A nanobody against an XRE family regulator, mutation by mutation

The surface this nanobody covered was made of helices and loops. It took in one face of a helix, a leucine-rich turn just after it, a nearby aromatic patch and the acidic tail at the end of the chain. It belongs to an XRE family transcriptional regulator from Limosilactobacillus, and the sequence used may be just one domain of that protein.

Target sequence: MSELSYKERLKVQLMRNRELGLEPSSQKAIAEKFGLSRVYVGTVIENHQHGPKADEWRKKFAAYAGMEEG

Starting nanobody: QVQLQESGGGLVQAGGSLRLSCAASGNISSNNRMGWYRQAPGKEREFVASITGAGYINYADSVKGRFTISRDNAKNTVYLQMNSLKPEDTAVYYCAVIQPPRDPFLRLNVYWGQGTQVTVSS

This is the structural model for those sequences.
Amino acid sequence: MSELSYKERLKVQLMRNRELGLEPSSQKAIAEKFGLSRVYVGTVIENHQHGPKADEWRKKFAAYAGMEEG
Amino acid sequence: QVQLQESGGGLVQAGGSLRLSCAASGNISSNNRMGWYRQAPGKEREFVASITGAGYINYADSVKGRFTISRDNAKNTVYLQMNSLKPEDTAVYYCAVIQPPRDPFLRLNVYWGQGTQVTVSS
Repeated sequence: MSELSYKERLKVQLMRNRELGLEPSSQKAIAEKFGLSRVYVGTVIENHQHGPKADEWRKKFAAYAGMEEG
Repeated sequence: QVQLQESGGGLVQAGGSLRLSCAASGNISSNNRMGWYRQAPGKEREFVASITGAGYINYADSVKGRFTISRDNAKNTVYLQMNSLKPEDTAVYYCAVIQPPRDPFLRLNVYWGQGTQVTVSS
């Protein structure tokens, strides 16, 4: 059951957050928090962006969302 | 198992300030959030503020600019500084620790304190 992609795990965490009234509850909220475009955030989450900067953003998005990330 | 101890509630006049504290003990994950919810009589419990271990903060719109959340990670303690209090802020305030489970299909683990009464008189 740990075969979910980063995108899938993040989507689950955003839904969990919404249940409790927590932010972020959407990719839009992530984009707003970090001053990034929604398109760029989407490409990073879809793993269409590579390299150290994109890896760093994925870690930051996970930390902001409260997601377990290994 | 997480145990929570709130303090700092009380009676204050409108425009006044209070500072709430909540100390958590037990199995606190590194990816936890600590936060505050409140419940007024006859209303559902509502979100007030949260802070992650990394320091990411969220506030409910109704308290932005008036309330400040902070945490001391070494003490596993969260604080809520409440300024410019209004009668509408009257509620029982609950501390919460919110942690993701290892299984991504399970709900978040939420631990609640006993609550502390905040009463704002006009």

Every structure and every effect on binding described here was computed, not measured. Residues are numbered sequentially along each chain, without an antibody numbering scheme.

In the starting model, the binder's R33 in CDR1 hydrogen bonded to target N17 and to the backbone of E23, Y64 and A65. Y56 in CDR2 lay against the target's K33, F34, A63 and Y64. Framework residues Y37 and F47 joined I98 of CDR3 around the target's turn from L20 to L22, while more of CDR3 reached target L4, R16, E19 and E68. A script chose the mutations, and each mutant was built on the running best and compared with it.

N31->R + R33->A, both in CDR1, was predicted to bind worse than the starting design. N31 had only grazed target G66 and E68, whereas R33 had lain against L22 and tied separate stretches of the target together with hydrogen bonds. Alanine has neither that reach nor those donors, making its arrival the likelier cause, but the mutations were not separated and the mutant could not be placed reliably on the target.

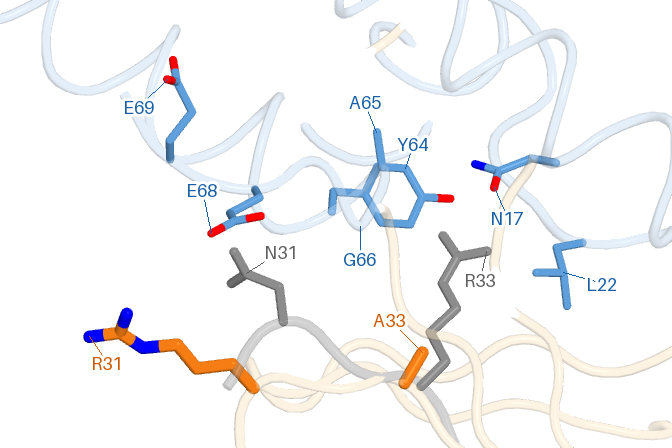
N31->R + R33->A near target N17, L22, Y64, A65 and E68, with old side chains in gray, new ones in orange and target residues in blue. Dashes in these pictures mark polar contacts in a single prediction; the description keeps to bonds found in a majority of the models.

Y56->R in CDR2 also gave a mutant predicted to bind worse. The tyrosine ring had rested on target K33, F34, A63 and Y64, and no dependable pose emerged for the arginine. A flexible, positive side chain is probably a poor substitute on a largely nonpolar patch bordered by a lysine.

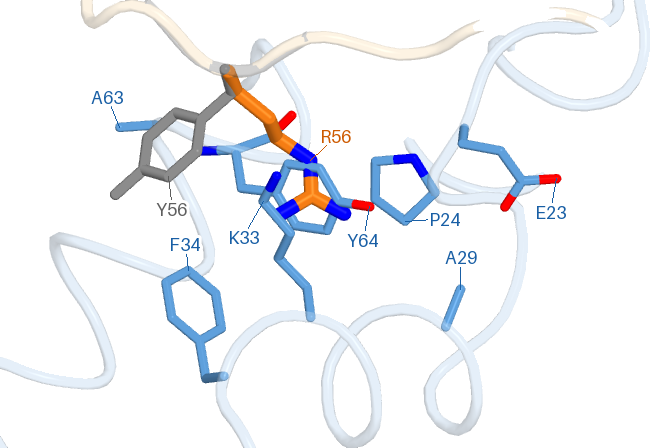
Y56->R, with the mutant laid onto the earlier design's pose, near target K33, F34, A63 and Y64.

With P100->H in CDR3, predicted binding was about the same. Proline had touched target E68, while histidine packed and hydrogen bonded with Q13. The binder's P101 gained a backbone hydrogen bond to target R16 and its P104 reached V12, but its R107 lost the salt bridge to E19. Gains and losses may have cancelled, and the starting design stayed in place.

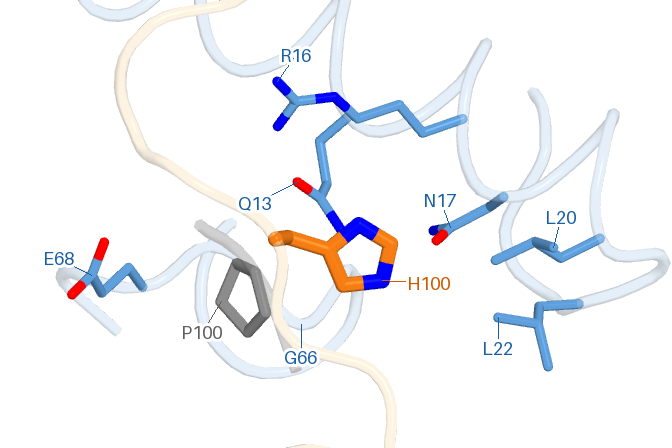
P100->H among target Q13, R16, N17 and E68.

I98->F, at the base of CDR3, was predicted to bind better and became the running best. Both side chains packed against target L20 and L22, so the partners had not changed. The broader phenylalanine ring plausibly covered the leucines more fully while keeping the contact nonpolar.

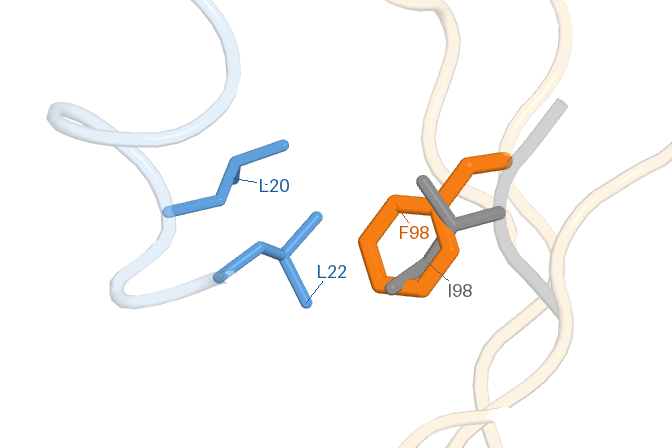
I98->F beside target L20 and L22.

I57->L + P100->I was predicted to bind better still, and both mutations were carried forward. Position 57 in CDR2 had no lasting contact with the target in either form. At position 100, proline's contact with target E68 gave way to isoleucine against M67, a natural pairing of hydrophobic side chains. That is an appealing explanation, though neither mutation was tested alone.

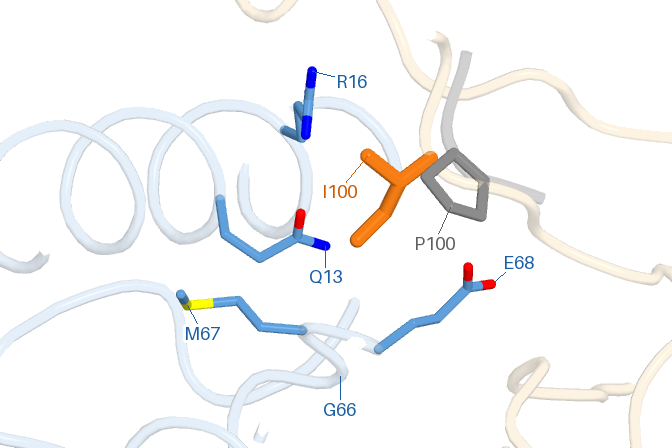
P100->I near target R16, M67 and E68.

For N58->D + D103->N, the prediction was far worse binding. In CDR2, aspartate kept asparagine's contact with target E23 and even added a hydrogen bond to its backbone, but it also set a negative charge beside a glutamate. In CDR3, position 103 only brushed target R16 either way, although the mutation removed a charge complementary to that arginine. Either electrostatic change could have contributed.

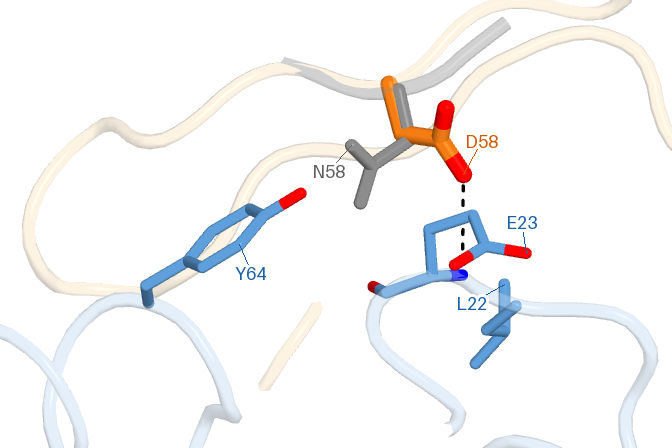
N58->D beside target L22, E23 and Y64.

T52->N + Y56->A, both in CDR2, was predicted to bind far worse, and the model could not settle on a pose. T52 had sat at the fringe of target A63, Y64 and G66, next to the patch covered by Y56. Alanine would leave much of that patch bare, and asparagine might fit differently from threonine. Their shares of the loss could not be told apart.

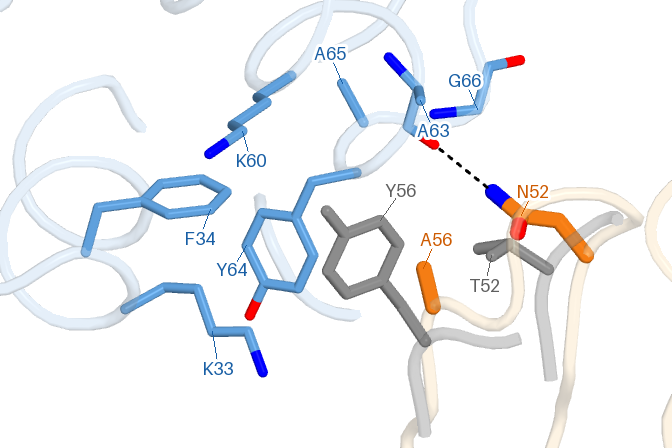
T52->N + Y56->A near target K33, F34, A63, Y64 and G66.

The CDR3 pair P101->T + L106->G was likewise predicted to bind far worse. Threonine gave up proline's packing on target R16, while glycine kept the backbone hydrogen bond to it. The binder also lost contacts from Y56 to target F34, I100 to M67 and P104 to L4. Removing a proline and adding a glycine both loosen a backbone, so the loop may have held its shape less well.

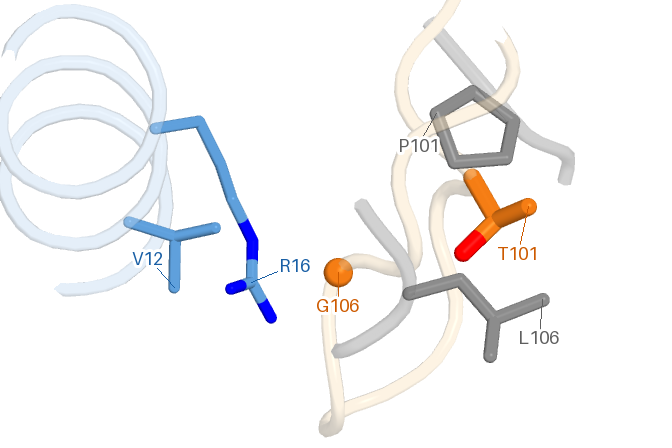
P101->T + L106->G near target V12 and R16.

L108->Y in CDR3 led to far worse predicted binding. Tyrosine still packed on target R16 and L20 and added a hydrogen bond to E19, and the binder's N58 and P104 picked up contacts too. However, binder R107 lost its salt bridge to E19, I100 left target M67, and P101 left R16. The larger ring seems to have disturbed its neighbors by more than a new hydrogen bond could repay.

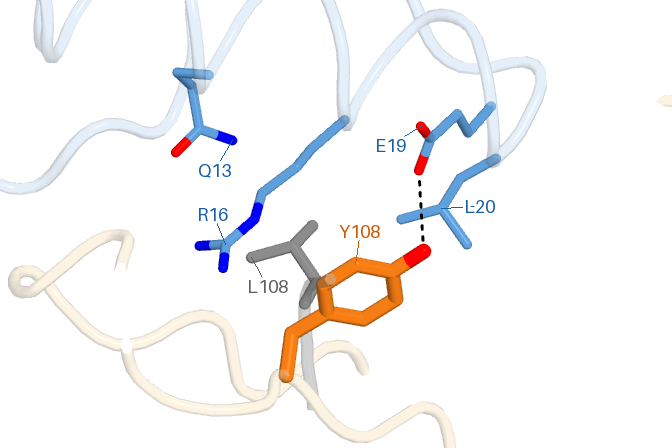
L108->Y among target Q13, R16, E19 and L20.

T52->Q on its own was predicted to bind far worse, with no trustworthy pose. This showed that the CDR2 threonine mattered despite its faint contact with target A63, Y64 and G66. There may be little room for a longer side chain there, or threonine may help shape the loop.

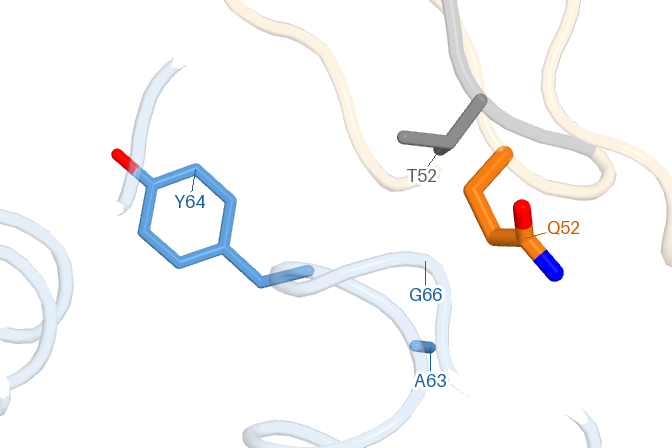
T52->Q near target A63, Y64 and G66.

F98->Y was predicted to bind worse. The CDR3 ring still lay on target L20 and L22, so the contacts alone did not explain the drop. The only addition was a hydroxyl, which may be costly to shield from water in such a nonpolar spot.

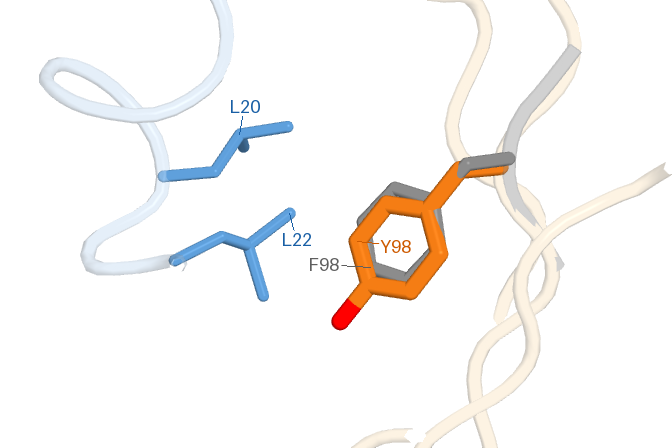
F98->Y against target L20 and L22.

I100->V left predicted binding essentially unchanged. Valine kept the CDR3 contact with target M67 and also touched E69. A slightly smaller branched, hydrophobic side chain apparently served as well, and the running best kept isoleucine.

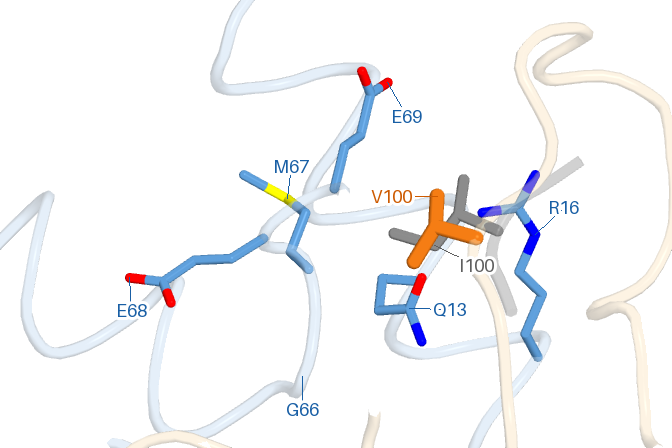
I100->V near target R16, M67, E68 and E69.

N31->L in CDR1 was predicted to bind about as well as the running best and was not kept. Leucine packed on target E68 just as asparagine had, and binder R33 gained a hydrogen bond to the backbone of target Y64. The amide at position 31 did not appear essential.

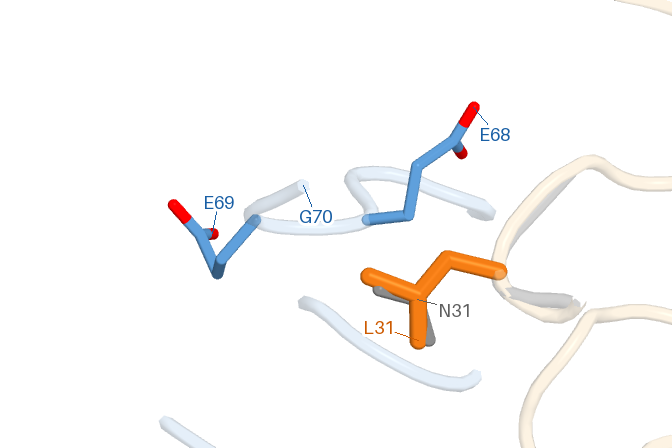
N31->L beside target E68, E69 and G70.

With T52->F + V110->L, the nanobody was predicted to bind far worse, and its placement was uncertain. T52 in CDR2 had skimmed target A63, Y64 and G66, and V110 in CDR3 had packed on L20. Both replacements added bulk. Crowding at position 52 would agree with the glutamine result, but a contribution from position 110 could not be excluded.

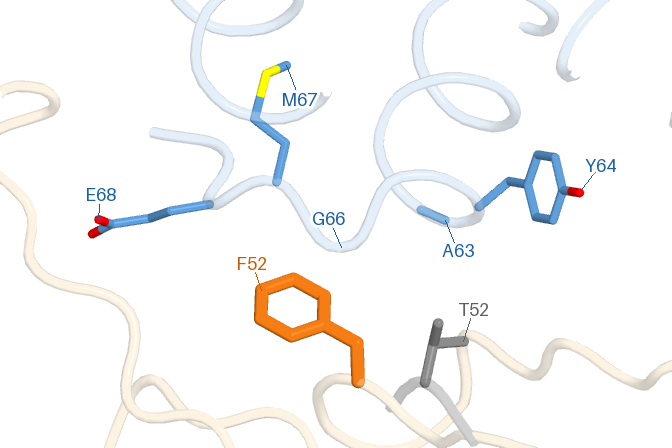
T52->F near target A63, Y64, G66 and M67.

P104->N in CDR3 was predicted to bind better, and this mutant took over as the running best. Proline had packed on target L4 and made a backbone hydrogen bond to R16, yet asparagine made no steady contact at all. The gains came elsewhere: binder S29 reached target G70, N31 hydrogen bonded to the backbone of E69, and I100 packed on R16. Meanwhile, binder P101 and L106 lost contacts with R16, and R33 lost its bond to the backbone of E23. Removing the proline may have let the loop resettle and the binder engage the tail more closely.

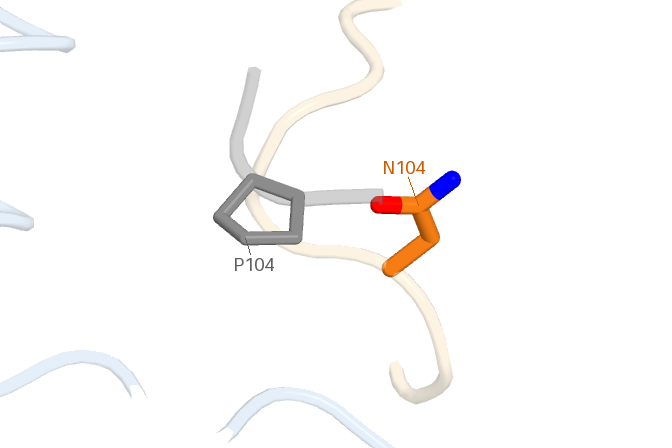
P104->N, with the old binder laid onto the new pose and no target residue close enough to be drawn.

F98->H was predicted to bind worse. Histidine hardly reached target L20 and L22, and nearby the framework lost Y37's hydrogen bond to the L20 backbone and F47's contact with G21. Binder S29 also slipped off target G70. As with tyrosine, a more polar ring seemed less suited to the leucines, and this one was smaller too.

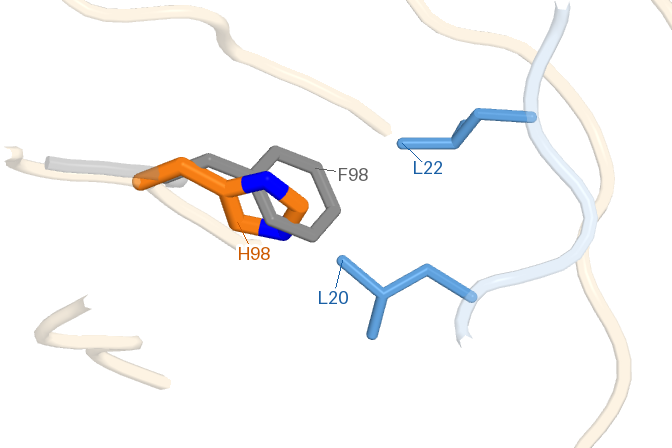
F98->H next to target L20 and L22.

R107->K made little difference to predicted binding and was not adopted. By this stage the CDR3 arginine no longer paired with target E19 and only grazed R16, as did the lysine. Exchanging positive side chains at the margin presumably left little to gain or lose.

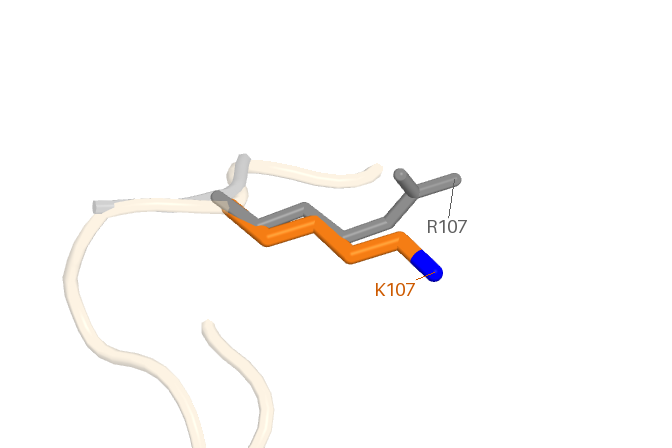
R107->K, with no target residue close enough to be drawn.

For N58->Y in CDR2, predicted binding again stayed level, so asparagine remained. Tyrosine held the contact with target E23 and extended to L22, while binder F47 lost its contact with G21. The position evidently had room for a large neutral ring, which hints that any trouble from the earlier aspartate lay in its charge.

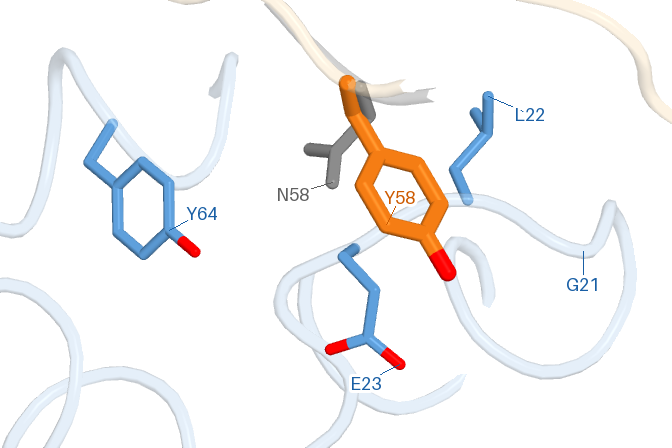
N58->Y beside target G21, L22, E23 and Y64.

N31->E + I100->K was predicted to bind far worse. In CDR1, glutamate barely met target E68 and lost the bond to the E69 backbone. In CDR3, lysine gave up isoleucine's packing on R16, M67 and E69 and its backbone bond with G70, making a backbone bond to E68 instead. New contacts from binder N32, R33 and V110 came with losses from S29 and F105. An acid facing the acidic tail and a charge in place of hydrophobic packing were both plausible causes.

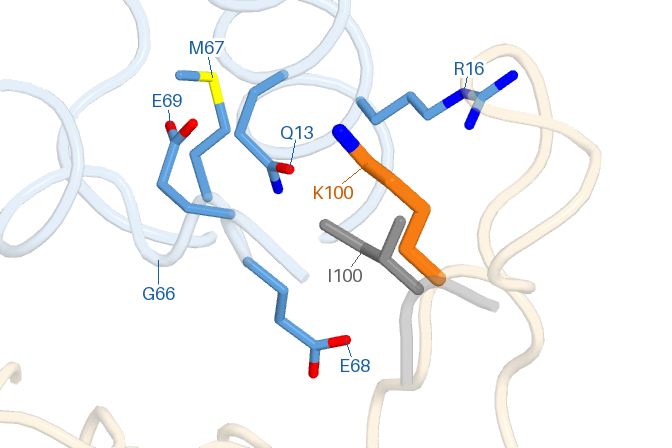
I100->K near target R16, M67, E68 and E69.

The best design overall carried I57->L + I98->F + P100->I + P104->N. It was predicted to bind far better than the starting nanobody, and its interface was modelled with confidence.

Final nanobody: QVQLQESGGGLVQAGGSLRLSCAASGNISSNNRMGWYRQAPGKEREFVASITGAGYLNYADSVKGRFTISRDNAKNTVYLQMNSLKPEDTAVYYCAVFQIPRDNFLRLNVYWGQGTQVTVSS

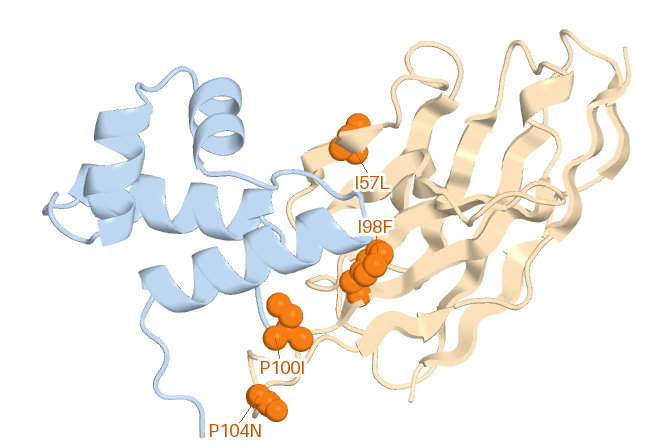
The whole final complex, with the target in pale blue, the binder in pale orange and side chains that differ from the start as orange spheres.

For this target, the predictions favored nonpolar cover over its hydrophobic patches. Target L20 and L22 were best served by phenylalanine at binder position 98, with framework Y37 and F47 alongside. The patch around target F34 and Y64 favored tyrosine at 56, and M67 suited isoleucine or valine at 100. Leucine at 108 lay on target R16, while F105 and L106 covered L4 and V12 in the final model, where asparagine had replaced proline at 104. Among the polar contacts, binder R33 held target N17 and the A65 backbone, though it was never mutated alone.

The predictions argued against polar rings at binder position 98, arginine at 56, tyrosine at 108 and anything larger than threonine at 52. Less certainly, since the evidence came from paired mutations, they disfavored acids at 31 and 58 facing the target's glutamates, lysine at 100, and loosening CDR3 at 101 and 106. Positions 31 and 58 tolerated neutral replacements, and 107 accepted lysine. An added hydrogen bond was no assurance of better predicted binding, and the favored designs paired well-fitted nonpolar side chains with a CDR3 that lay along both the target's helix and its tail.